Recognition of an XRE-Family Regulator by an Antibody Fv: A Case Study

The target is an XRE family transcriptional regulator from Bacilli; proteins of this family typically bind DNA through a helix-turn-helix domain. The binder is an antibody Fv, a heavy-chain and a light-chain variable domain. Every structure and every change in binding described here is computed, not measured. Residues are numbered sequentially along each chain shown.

Target sequence: MYSKEYSHAAIIAQNIKKYLSENKMLQKELAERVGIAPSTMTDYLKLRSRPSHGVIQKMADVFGVAKSDIDTTYKIEETQSLETMIDSASLFEEVKIDEEDRVAIKDLIRVYFLNKHQ
Starting design: VH: QVQLLQSGAELVRPGASVTLSCKASGYTFTDSIIHWVKQTPVRGLDWIGAFNIENDFMASNQKVKGRAILTADKSSSTAYMELRSLTSEDSAVYYCTRTYGEPDFDVWGTGTTVTVSS VL: DVLMTQTPLSLPVSLGGQASISCRSSQSVVDLDGNNSLEWYLQKPGQSPKLLIYKGSNRFSGVPDRFSGSGSGTDFTLKISRVETEDLGVYYCFQDEHPPGTFGGGTKLEIK

Backbone model:
């Protein structure tokens, strides 16, 4: 399997290609607008490098989208909150978890975090 | 003159690891990417992975199942591939080649024969 | 992965004759700048591969003009006019528009 870094680069490259196609924009044009060499853009698209957060922001500005639309793992991280993981859980120590259990577990966690910062 | 000089033949046992080296000269190593390519009589040429010397980004083919670790030593201008958990399927000639501007793969290493003996 | 299919597997030719090698990809290898991301390599017996053609049709430095690459998208051809003994070896096409980069299976050029 690919490393997390390589898979992350693949997701970003796929989205860059998507927005280039949708905007009918050449990859060298995006490179110019972002202020990078055409060879650097090629490296991103061929998965030889991963763009920095700053470069991704500049691309997002050019396409008129959010940074999270290009780096969609950012959306995954936002939706992989503890609350989301509890919502998708079905078992704890071989005991089935129903919706009532999920609500109760979330409430316990909220209390913990409220007290932690006191 | 631009050269990629590879280490000598390796005879190794199944289950062991081997580290292959690729020493670059005649150009700015740290501005390049070193790729590794496997050759067997049956399957011909297979891209294994690459290491971006500028930023330490590693890419590897999913077919190697994470068994290839690519690194470089900037001070000696040498790229390395460690291939782990060897089987007879890994018996091959391994080439390094470079990306340094355009075109890609304009210079190839001398090749290293790896023989995995049962 | 993009499948690269070369034909023929073996190509016998007379000295001074012409050779034509086909490479087909399972997906278009045209990049978003309109360039074909396709290379041709020759591996002579006992040697490392050597670059002949890049971007589908550009001859690499030092490659004789009797080598020519053509095609676009998914269908590419390498032509060799006036074949010489130095042309003996295995020819490979390669794409890296769609990672991972993949090679064709090779075409062995044989002198009759």
């Amino acid at each position: 399997m690919y490393s997390k870094e390589y898979s992350h680069a693949a997701i970003i490259a796929q989205n860059i290609k998507k927005y280039l196609s949708e905007n009918k924009m050449l990859q060298k044009e995006l490179a110019e607008r972002v202020g990078i060499a055409p060879s650097t853009m090629t490296d991103y698209l061929k998965l030889r490098s991963r763009p920095s957060h700053g470069v991704i922001q500049k691309m997002a500005d050019v396409f008129g989208v959010a940074k999270s639309d290009i780096d969609t793992t950012y959306k995954i991280e936002e939706t992989q909150s503890l609350e989301t993981m509890i919502d998708s859980a079905s078992l704890f120590e071989e005991v089935k978890i129903d919706e009532e259990d999920r609500v109760a577990i979330k409430d316990l966690i909220r209390v913990y975090f409220l007290n932690k910062h006191q | 003159q631009v050269q990629l000089l590879q280490s000598g033949a390796e005879l190794v046992r199944p289950g062991a690891s081997v580290t292959l080296s690729c020493k670059a000269s005649g150009y700015t190593f740290t501005d390049s990417i070193i790729h590794w390519v496997k050759q067997t009589p049956v399957r011909g040429l297979d891209w294994i992975g690459a290491f971006n010397i500028e930023n330490d980004f590693m890419a590897s083919n999913q077919k190697v199942k994470g068994r290839a670790i690519l690194t470089a030593d900037k001070s000696s201008s040498t790229a390395y591939m460690e291939l782990r958990s060897l089987t007879s399927e890994d018996s091959a000639v391994y080439y390094c080649t470079r990306t340094y501007g355009e075109p890609d793969f304009d210079v190839w290493g001398t090749g290293t024969t790896v023989t995995v003996s049962s | 992965d993009v499948l690269m299919t070369q034909t023929p597997l073996s190509l016998p030719v007379s000295l001074g004759g012409q050779a034509s090698i086909s490479c087909r990809s399972s997906q278009s290898v045209v990049d978003l700048d309109g360039n074909n991301s396709l290379e041709w390599y020759l591996q002579k017996p006992g040697q490392s591969p050597k670059l002949l053609i890049y971007k589908g049709s550009n001859r690499f430095s030092g490659v004789p003009d009797r080598f020519s690459g053509s095609g676009s998208g998914t269908d590419f051809t390498l032509k060799i006019s006036r074949v010489e003994t130095e042309d003996l070896g295995v020819y490979y096409c390669f794409q890296d528009e769609h990672p991972p980069g993949t090679f064709g299976g090779g075409t062995k050029l044989e002198i009759k």

In the modelled complex, the heavy chain covers the target's N-terminal segment and the loop at Arg48 to Arg50. Heavy-chain Phe57 sits at the center of this contact, against target Glu5, Tyr6, Ala9, Arg48, Ser49 and Arg50. Asn52 and Asn55 add hydrogen bonds to the loop, Ile33 lies against Arg48, and Ala59 and Gln62 reach Tyr6 and the first two residues. Heavy-chain Asp104 and light-chain Asp96 form salt bridges with target Lys46 and Arg48. The rest of the light chain meets Lys17, Leu20, Gln27 and Lys28, largely through Leu32, Asp33 and Glu97, while Pro99 touches Lys46 and Leu47.

1. The first mutant carries heavy-chain phenylalanine 57 to arginine. In the parent, here the starting design, Phe57 lies in CDR-H2 against the six target residues listed above. The predicted effect of the substitution on binding is strongly detrimental, and the parent is retained. No reliable placement of the mutant emerges, so its contacts cannot be read. A likely reason is that a charged side chain replaces a nonpolar ring close to the target's own Arg48 and Arg50.

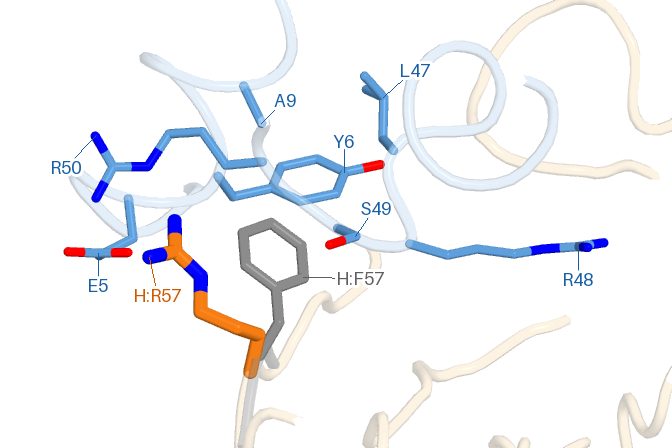
Heavy-chain Phe57 (gray) and its replacement Arg57 (orange), laid onto the earlier design's pose, near target Glu5, Tyr6, Ala9, Leu47, Arg48, Ser49 and Arg50 (blue). These views use one predicted model apiece and draw its polar contacts as dashes; the text counts only contacts that most of the models share.

2. The next substitution is heavy-chain asparagine 55 to aspartate, also in CDR-H2. Asn55 hydrogen-bonds to target Ser49. With aspartate in place, binding is predicted to be stronger than for the parent, and the mutant becomes the new parent. Asp55 keeps the hydrogen bond to Ser49, and light-chain Ser37, itself unchanged, gains one to target Lys46. The local contacts do not explain the gain.

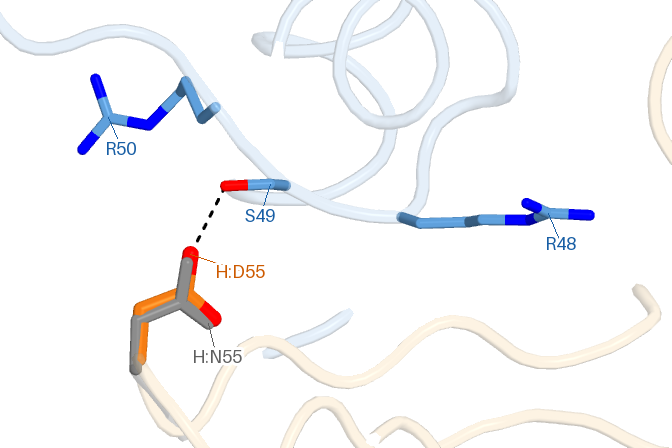
Heavy-chain Asn55 (gray) and Asp55 (orange) beside target Arg48, Ser49 and Arg50 (blue).

3. Light-chain aspartate 31 to asparagine follows, in CDR-L1. Asp31 only grazes target Gln27. Evaluated for its effect on binding, the substitution receives a neutral prediction, and the parent stands. Asn31 rests more fully against Gln27. The two side chains are similar in size and both polar, which may be why the exchange matters little.

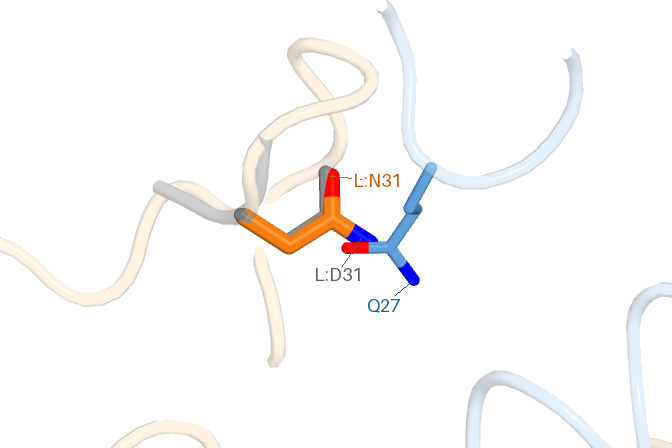
Light-chain Asp31 (gray) and Asn31 (orange) beside target Gln27 (blue).

4. This mutant replaces heavy-chain glycine 101 with alanine, in CDR-H3. Gly101 has no lasting contact with the target. What the substitution is expected to produce is essentially unaltered binding, and the parent is kept. Ala101 makes no lasting contact either; a single added methyl group away from the target plausibly has little to act on.

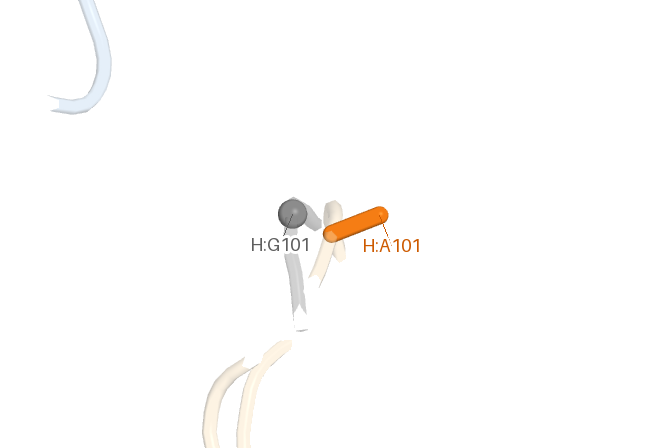
Heavy-chain Gly101 (gray) and Ala101 (orange), with no target residue close enough to be drawn.

5. Light-chain leucine 32 to phenylalanine comes next, in CDR-L1. Leu32 sits against target Lys17 and Leu20, and its backbone hydrogen-bonds to Gln27. When phenylalanine is introduced, the complex is predicted to be tighter, and the mutant becomes the parent. Phe32 keeps all of these contacts and extends over Ser21 and the side of Gln27. The larger aromatic ring probably covers more of this surface.

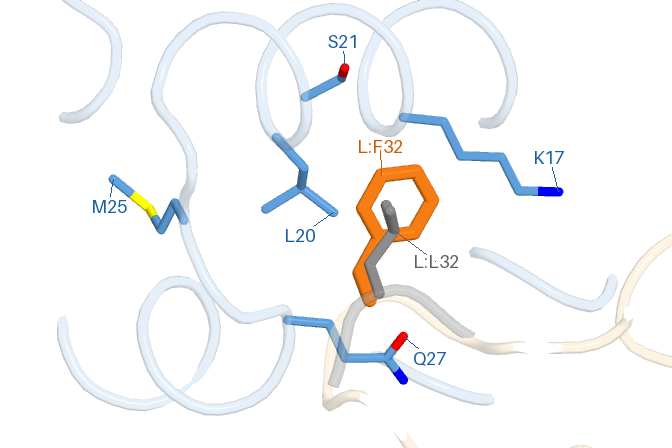
Light-chain Leu32 (gray) and Phe32 (orange) against target Lys17, Leu20, Ser21, Met25 and Gln27 (blue).

6. Light-chain glycine 101 to alanine is a change in CDR-L3, at a residue without a steady contact to the target. The reading here is probably no real difference in affinity, so the parent remains. Ala101 is equally remote from the target, and its small size likely leaves the interface undisturbed.

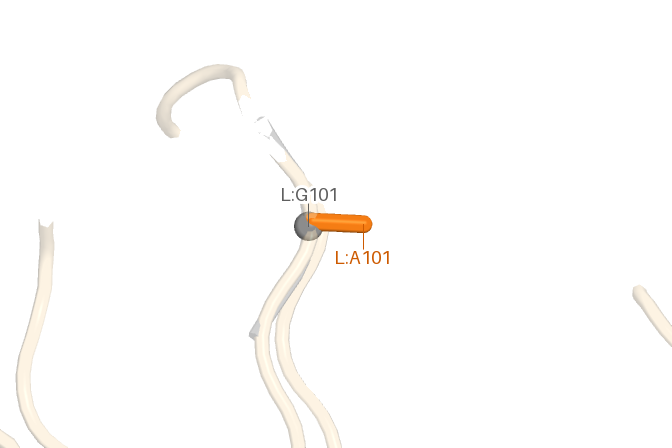
Light-chain Gly101 (gray) and Ala101 (orange), with no target residue close enough to be drawn.

7. Heavy-chain position 57 is revisited with phenylalanine 57 to leucine. Phe57 still rests against target Glu5, Tyr6, Ala9, Arg48, Ser49 and Arg50. The predicted effect on binding is severely detrimental, and the parent is unchanged. Again the mutant has no dependable modelled position. Leucine is nonpolar but lacks the flat aromatic ring, which suggests that greasiness alone does not suffice here.

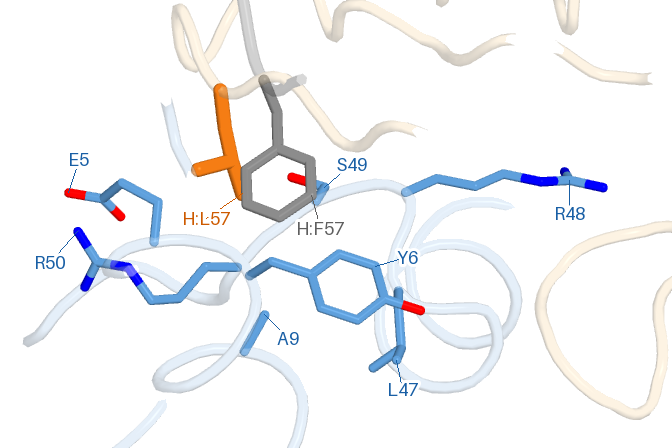
Heavy-chain Phe57 (gray) and Leu57 (orange) near target Glu5, Tyr6, Ala9, Leu47, Arg48, Ser49 and Arg50 (blue).

8. Heavy-chain aspartate 55 to lysine reverses the charge at the position altered in the second mutant. Asp55 hydrogen-bonds to target Ser49. With lysine in place, predicted binding is about the same as for the parent, which is retained. Lys55 lies against Ser49 without the hydrogen bond. The contact with Ser49 survives in another form, which may be why little changes; the sign of the charge does not appear decisive.

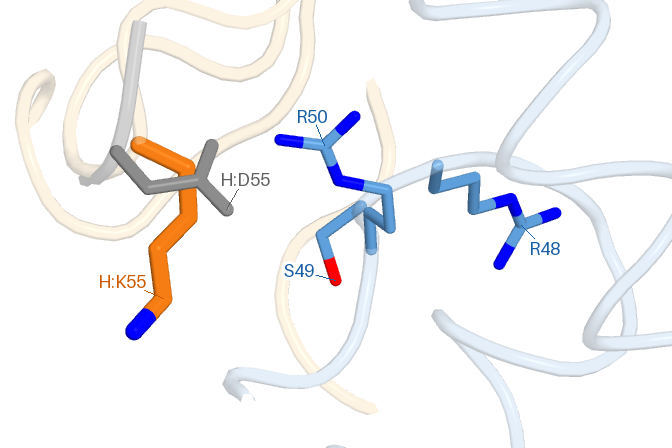
Heavy-chain Asp55 (gray) and Lys55 (orange) beside target Arg48, Ser49 and Arg50 (blue).

9. Light-chain aspartate 33 to glycine removes a CDR-L1 side chain that hydrogen-bonds to the backbone of target Gln27 and Lys28 and lies against both residues. Evaluated for its effect on binding, the substitution is predicted to be highly unfavorable, and the parent stays. Gly33 makes only slight contact with Leu26 and Gln27, and light-chain Asp31 loses its contact with Gln27. A backbone-to-backbone hydrogen bond between Phe32 and Gln27 appears, but it evidently does not compensate. Glycine has no side chain with which to replace the lost hydrogen bonds.

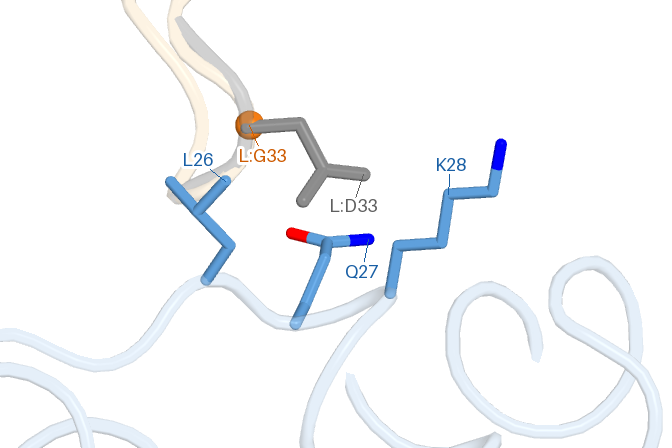
Light-chain Asp33 (gray) and Gly33 (orange) near target Leu26, Gln27 and Lys28 (blue).

10. Light-chain aspartate 31 to leucine returns to the neighbor of Phe32. In the current parent, Asp31 rests against target Gln27. What the substitution is expected to produce is much weaker binding, and the parent is kept. Leu31 has no lasting contact with the target; Phe32 loses its backbone hydrogen bond to Gln27 and its contact with that side chain, and Asp33 loses its hydrogen bond to the Gln27 backbone. A nonpolar side chain is probably a poor partner for polar Gln27, whereas asparagine was tolerated.

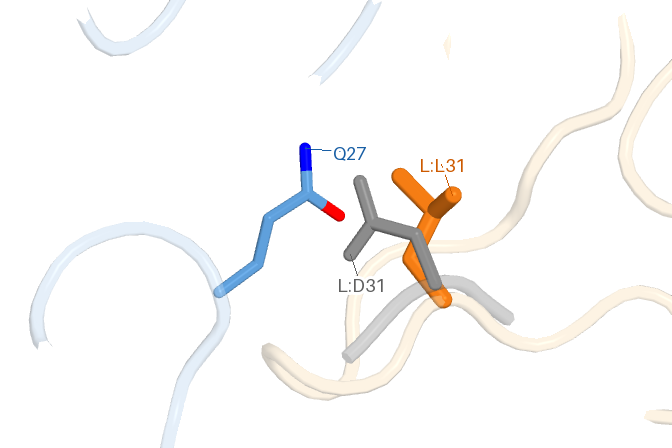
Light-chain Asp31 (gray) and Leu31 (orange) beside target Gln27 (blue).

11. Heavy-chain phenylalanine 57 to glycine deletes the side chain that spans target Glu5, Tyr6, Ala9 and Arg48 to Arg50. When glycine is introduced, the complex is predicted to be far weaker, and the parent remains. The model yields no convincing placement for this mutant. The simplest inference is that the ring's broad contact is lost and nothing fills its space.

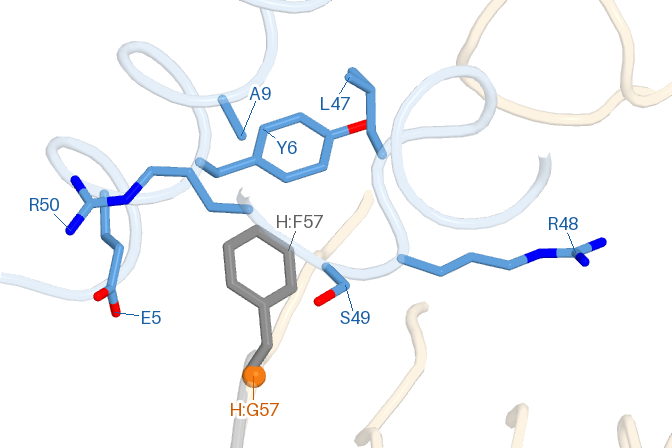
Heavy-chain Phe57 (gray) and Gly57 (orange), laid onto the earlier design's pose, near target Glu5, Tyr6, Ala9, Leu47, Arg48, Ser49 and Arg50 (blue).

12. Heavy-chain phenylalanine 57 to histidine keeps an aromatic ring at the same site, against the same six target residues. The reading is probably a large loss in affinity, and the parent is retained. His57 hydrogen-bonds to the backbone of Arg48 and touches Ser49, but the contacts with Glu5, Tyr6, Ala9 and Arg50 are gone. Light-chain Asp96 also loses its salt bridge with Lys46. Histidine's smaller, more polar ring is likely a weak substitute for phenylalanine.

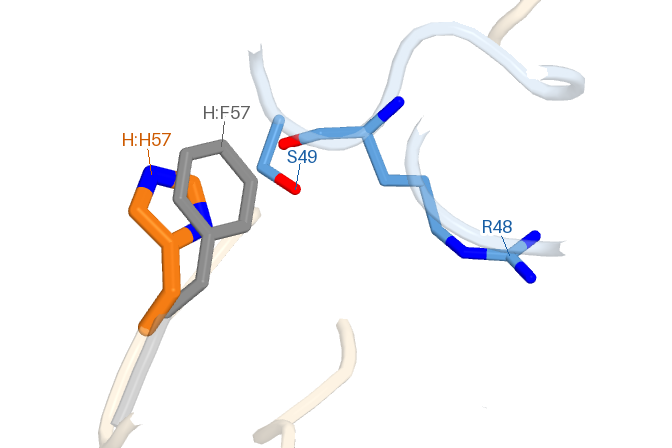
Heavy-chain Phe57 (gray), from the old binder laid onto the new pose, and His57 (orange) near target Arg48 and Ser49 (blue).

13. Light-chain glutamate 97 to tryptophan alters CDR-L3. In the current parent, Glu97 makes only marginal contact with target Lys17 and Lys46. The predicted effect on binding is favorable, and the mutant becomes the parent. Trp97 lies against Lys17, Leu45 and Lys46. Its large aromatic surface probably gains more from the leucine and the lysines' carbon chains than glutamate gained from its charge.

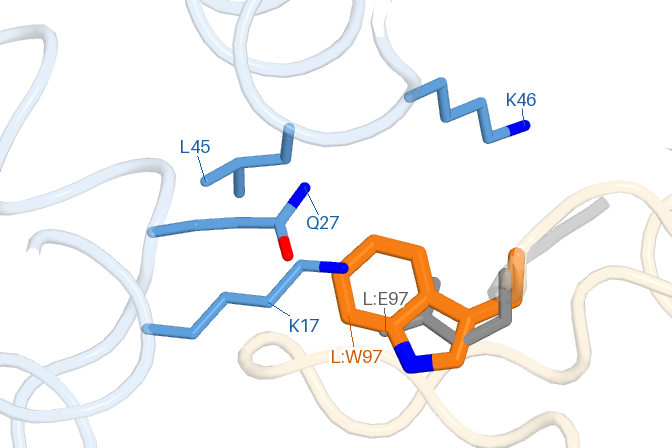
Light-chain Glu97 (gray) and Trp97 (orange) near target Lys17, Gln27, Leu45 and Lys46 (blue).

14. Light-chain aspartate 96 to glutamate lengthens an acidic side chain in CDR-L3. Asp96 touches target Lys46 and forms salt bridges with Lys46 and Arg48. With glutamate in place, predicted binding is about the same as for the parent, which stands. Glu96 keeps the salt bridge with Arg48 but not the contacts with Lys46. Retaining the negative charge beside a basic surface may be enough.

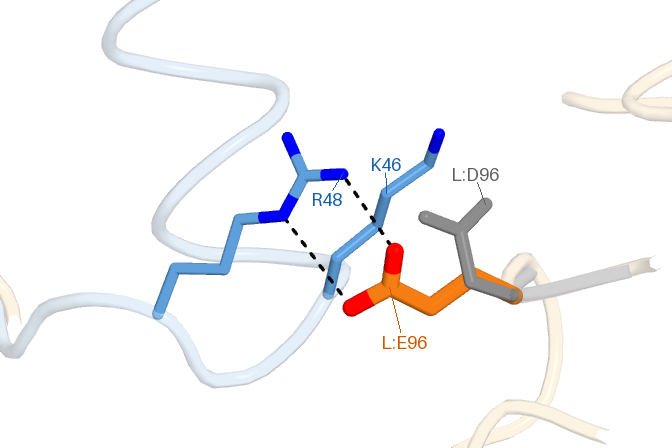
Light-chain Asp96 (gray) and Glu96 (orange) near target Lys46 and Arg48 (blue).

15. Light-chain phenylalanine 32 to isoleucine tests a branched aliphatic side chain where Phe32 covers target Lys17, Leu20, Ser21 and Gln27 and its backbone hydrogen-bonds to Gln27. Evaluated for its effect on binding, the substitution is predicted to be unfavorable, and the parent is kept. Ile32 retains the backbone hydrogen bond and most contacts, exchanging Ser21 for Leu26. The smaller, non-aromatic side chain probably fills the site less well.

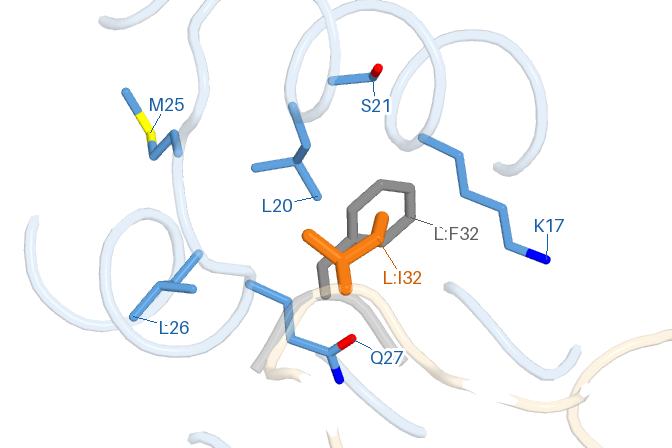
Light-chain Phe32 (gray) and Ile32 (orange) against target Lys17, Leu20, Ser21, Met25, Leu26 and Gln27 (blue).

16. Heavy-chain aspartate 55 to asparagine restores the original residue in the improved background. Asp55 hydrogen-bonds to target Ser49. What the substitution is expected to produce is practically unaltered binding, and the parent remains. Asn55 makes the same hydrogen bond, although heavy-chain Gln62 loses one to target Tyr2. The shared bond to Ser49 fits the neutral result, and the earlier advantage of aspartate does not reappear here.

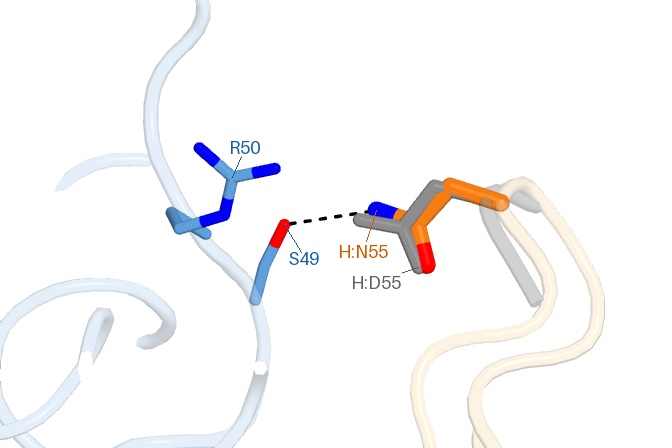
Heavy-chain Asp55 (gray) and Asn55 (orange) beside target Ser49 and Arg50 (blue).

17. Light-chain aspartate 33 to serine substitutes a shorter polar side chain for the one that hydrogen-bonds to the backbone of target Gln27 and Lys28. When serine is introduced, the complex is predicted to be weaker, and the parent is retained. Ser33 only brushes Leu26, Gln27 and Lys28. Phe32 gains a backbone-to-backbone hydrogen bond with Gln27, while heavy-chain Gln62 loses its bond to Tyr2. Serine is probably too short, and lacks the charge, to replace aspartate.

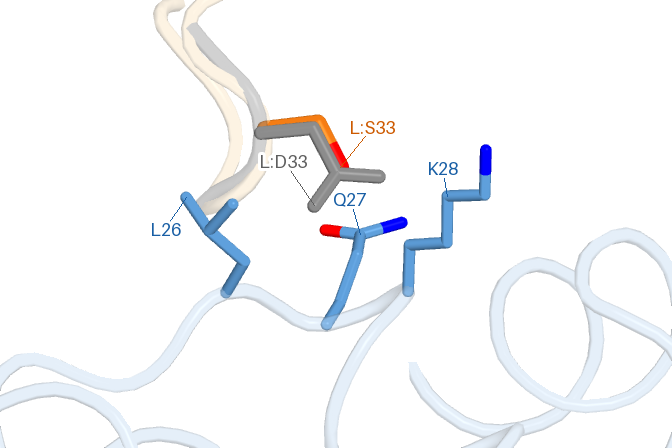
Light-chain Asp33 (gray) and Ser33 (orange) near target Leu26, Gln27 and Lys28 (blue).

The overall best design is therefore the parent that enters the last trial. It carries heavy-chain Asp55, light-chain Phe32 and light-chain Trp97, and it is predicted to bind far more strongly than the starting design.

Final design: VH: QVQLLQSGAELVRPGASVTLSCKASGYTFTDSIIHWVKQTPVRGLDWIGAFNIEDDFMASNQKVKGRAILTADKSSSTAYMELRSLTSEDSAVYYCTRTYGEPDFDVWGTGTTVTVSS VL: DVLMTQTPLSLPVSLGGQASISCRSSQSVVDFDGNNSLEWYLQKPGQSPKLLIYKGSNRFSGVPDRFSGSGSGTDFTLKISRVETEDLGVYYCFQDWHPPGTFGGGTKLEIK

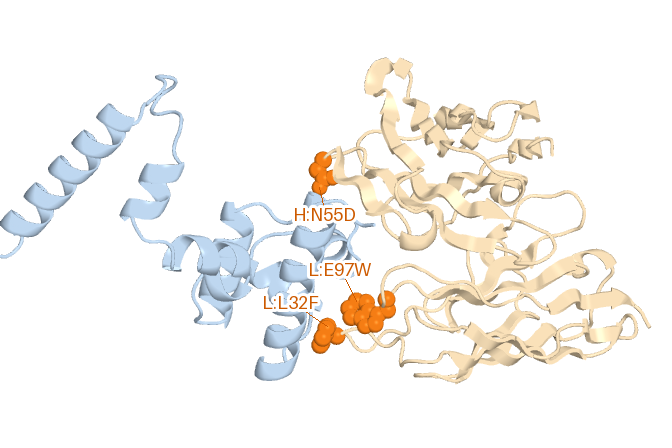
The whole final complex, with the target in pale blue, the binder in pale orange and the side chains that differ from the start shown as orange spheres.

What this target wants from a binder

The predictions favor a large, nonpolar aromatic side chain at heavy-chain position 57, set against the target's N-terminal helix and the Arg48 to Arg50 loop. Arginine, leucine, glycine and histidine are all predicted to fail badly there, so phenylalanine is best left alone.

On the light chain, position 32 favors phenylalanine over leucine or isoleucine against Lys17, Leu20, Ser21 and Gln27. Position 33 favors aspartate, whose side chain reaches the backbone of Gln27 and Lys28; glycine and serine should be avoided. Position 31 accepts aspartate or asparagine but not leucine. Position 97 favors tryptophan over glutamate, across Lys17, Leu45 and Lys46.

Acidic side chains suit the basic patch at Lys46 and Arg48. Light-chain position 96 accepts aspartate or glutamate, and heavy-chain Asp104 makes similar salt bridges, though it is never varied. Heavy-chain position 55 is less certain: aspartate is predicted to help at first, yet lysine and asparagine later match it, so contact with Ser49 seems to matter more than charge. The two glycines at position 101, one in each chain, tolerate alanine and offer little leverage.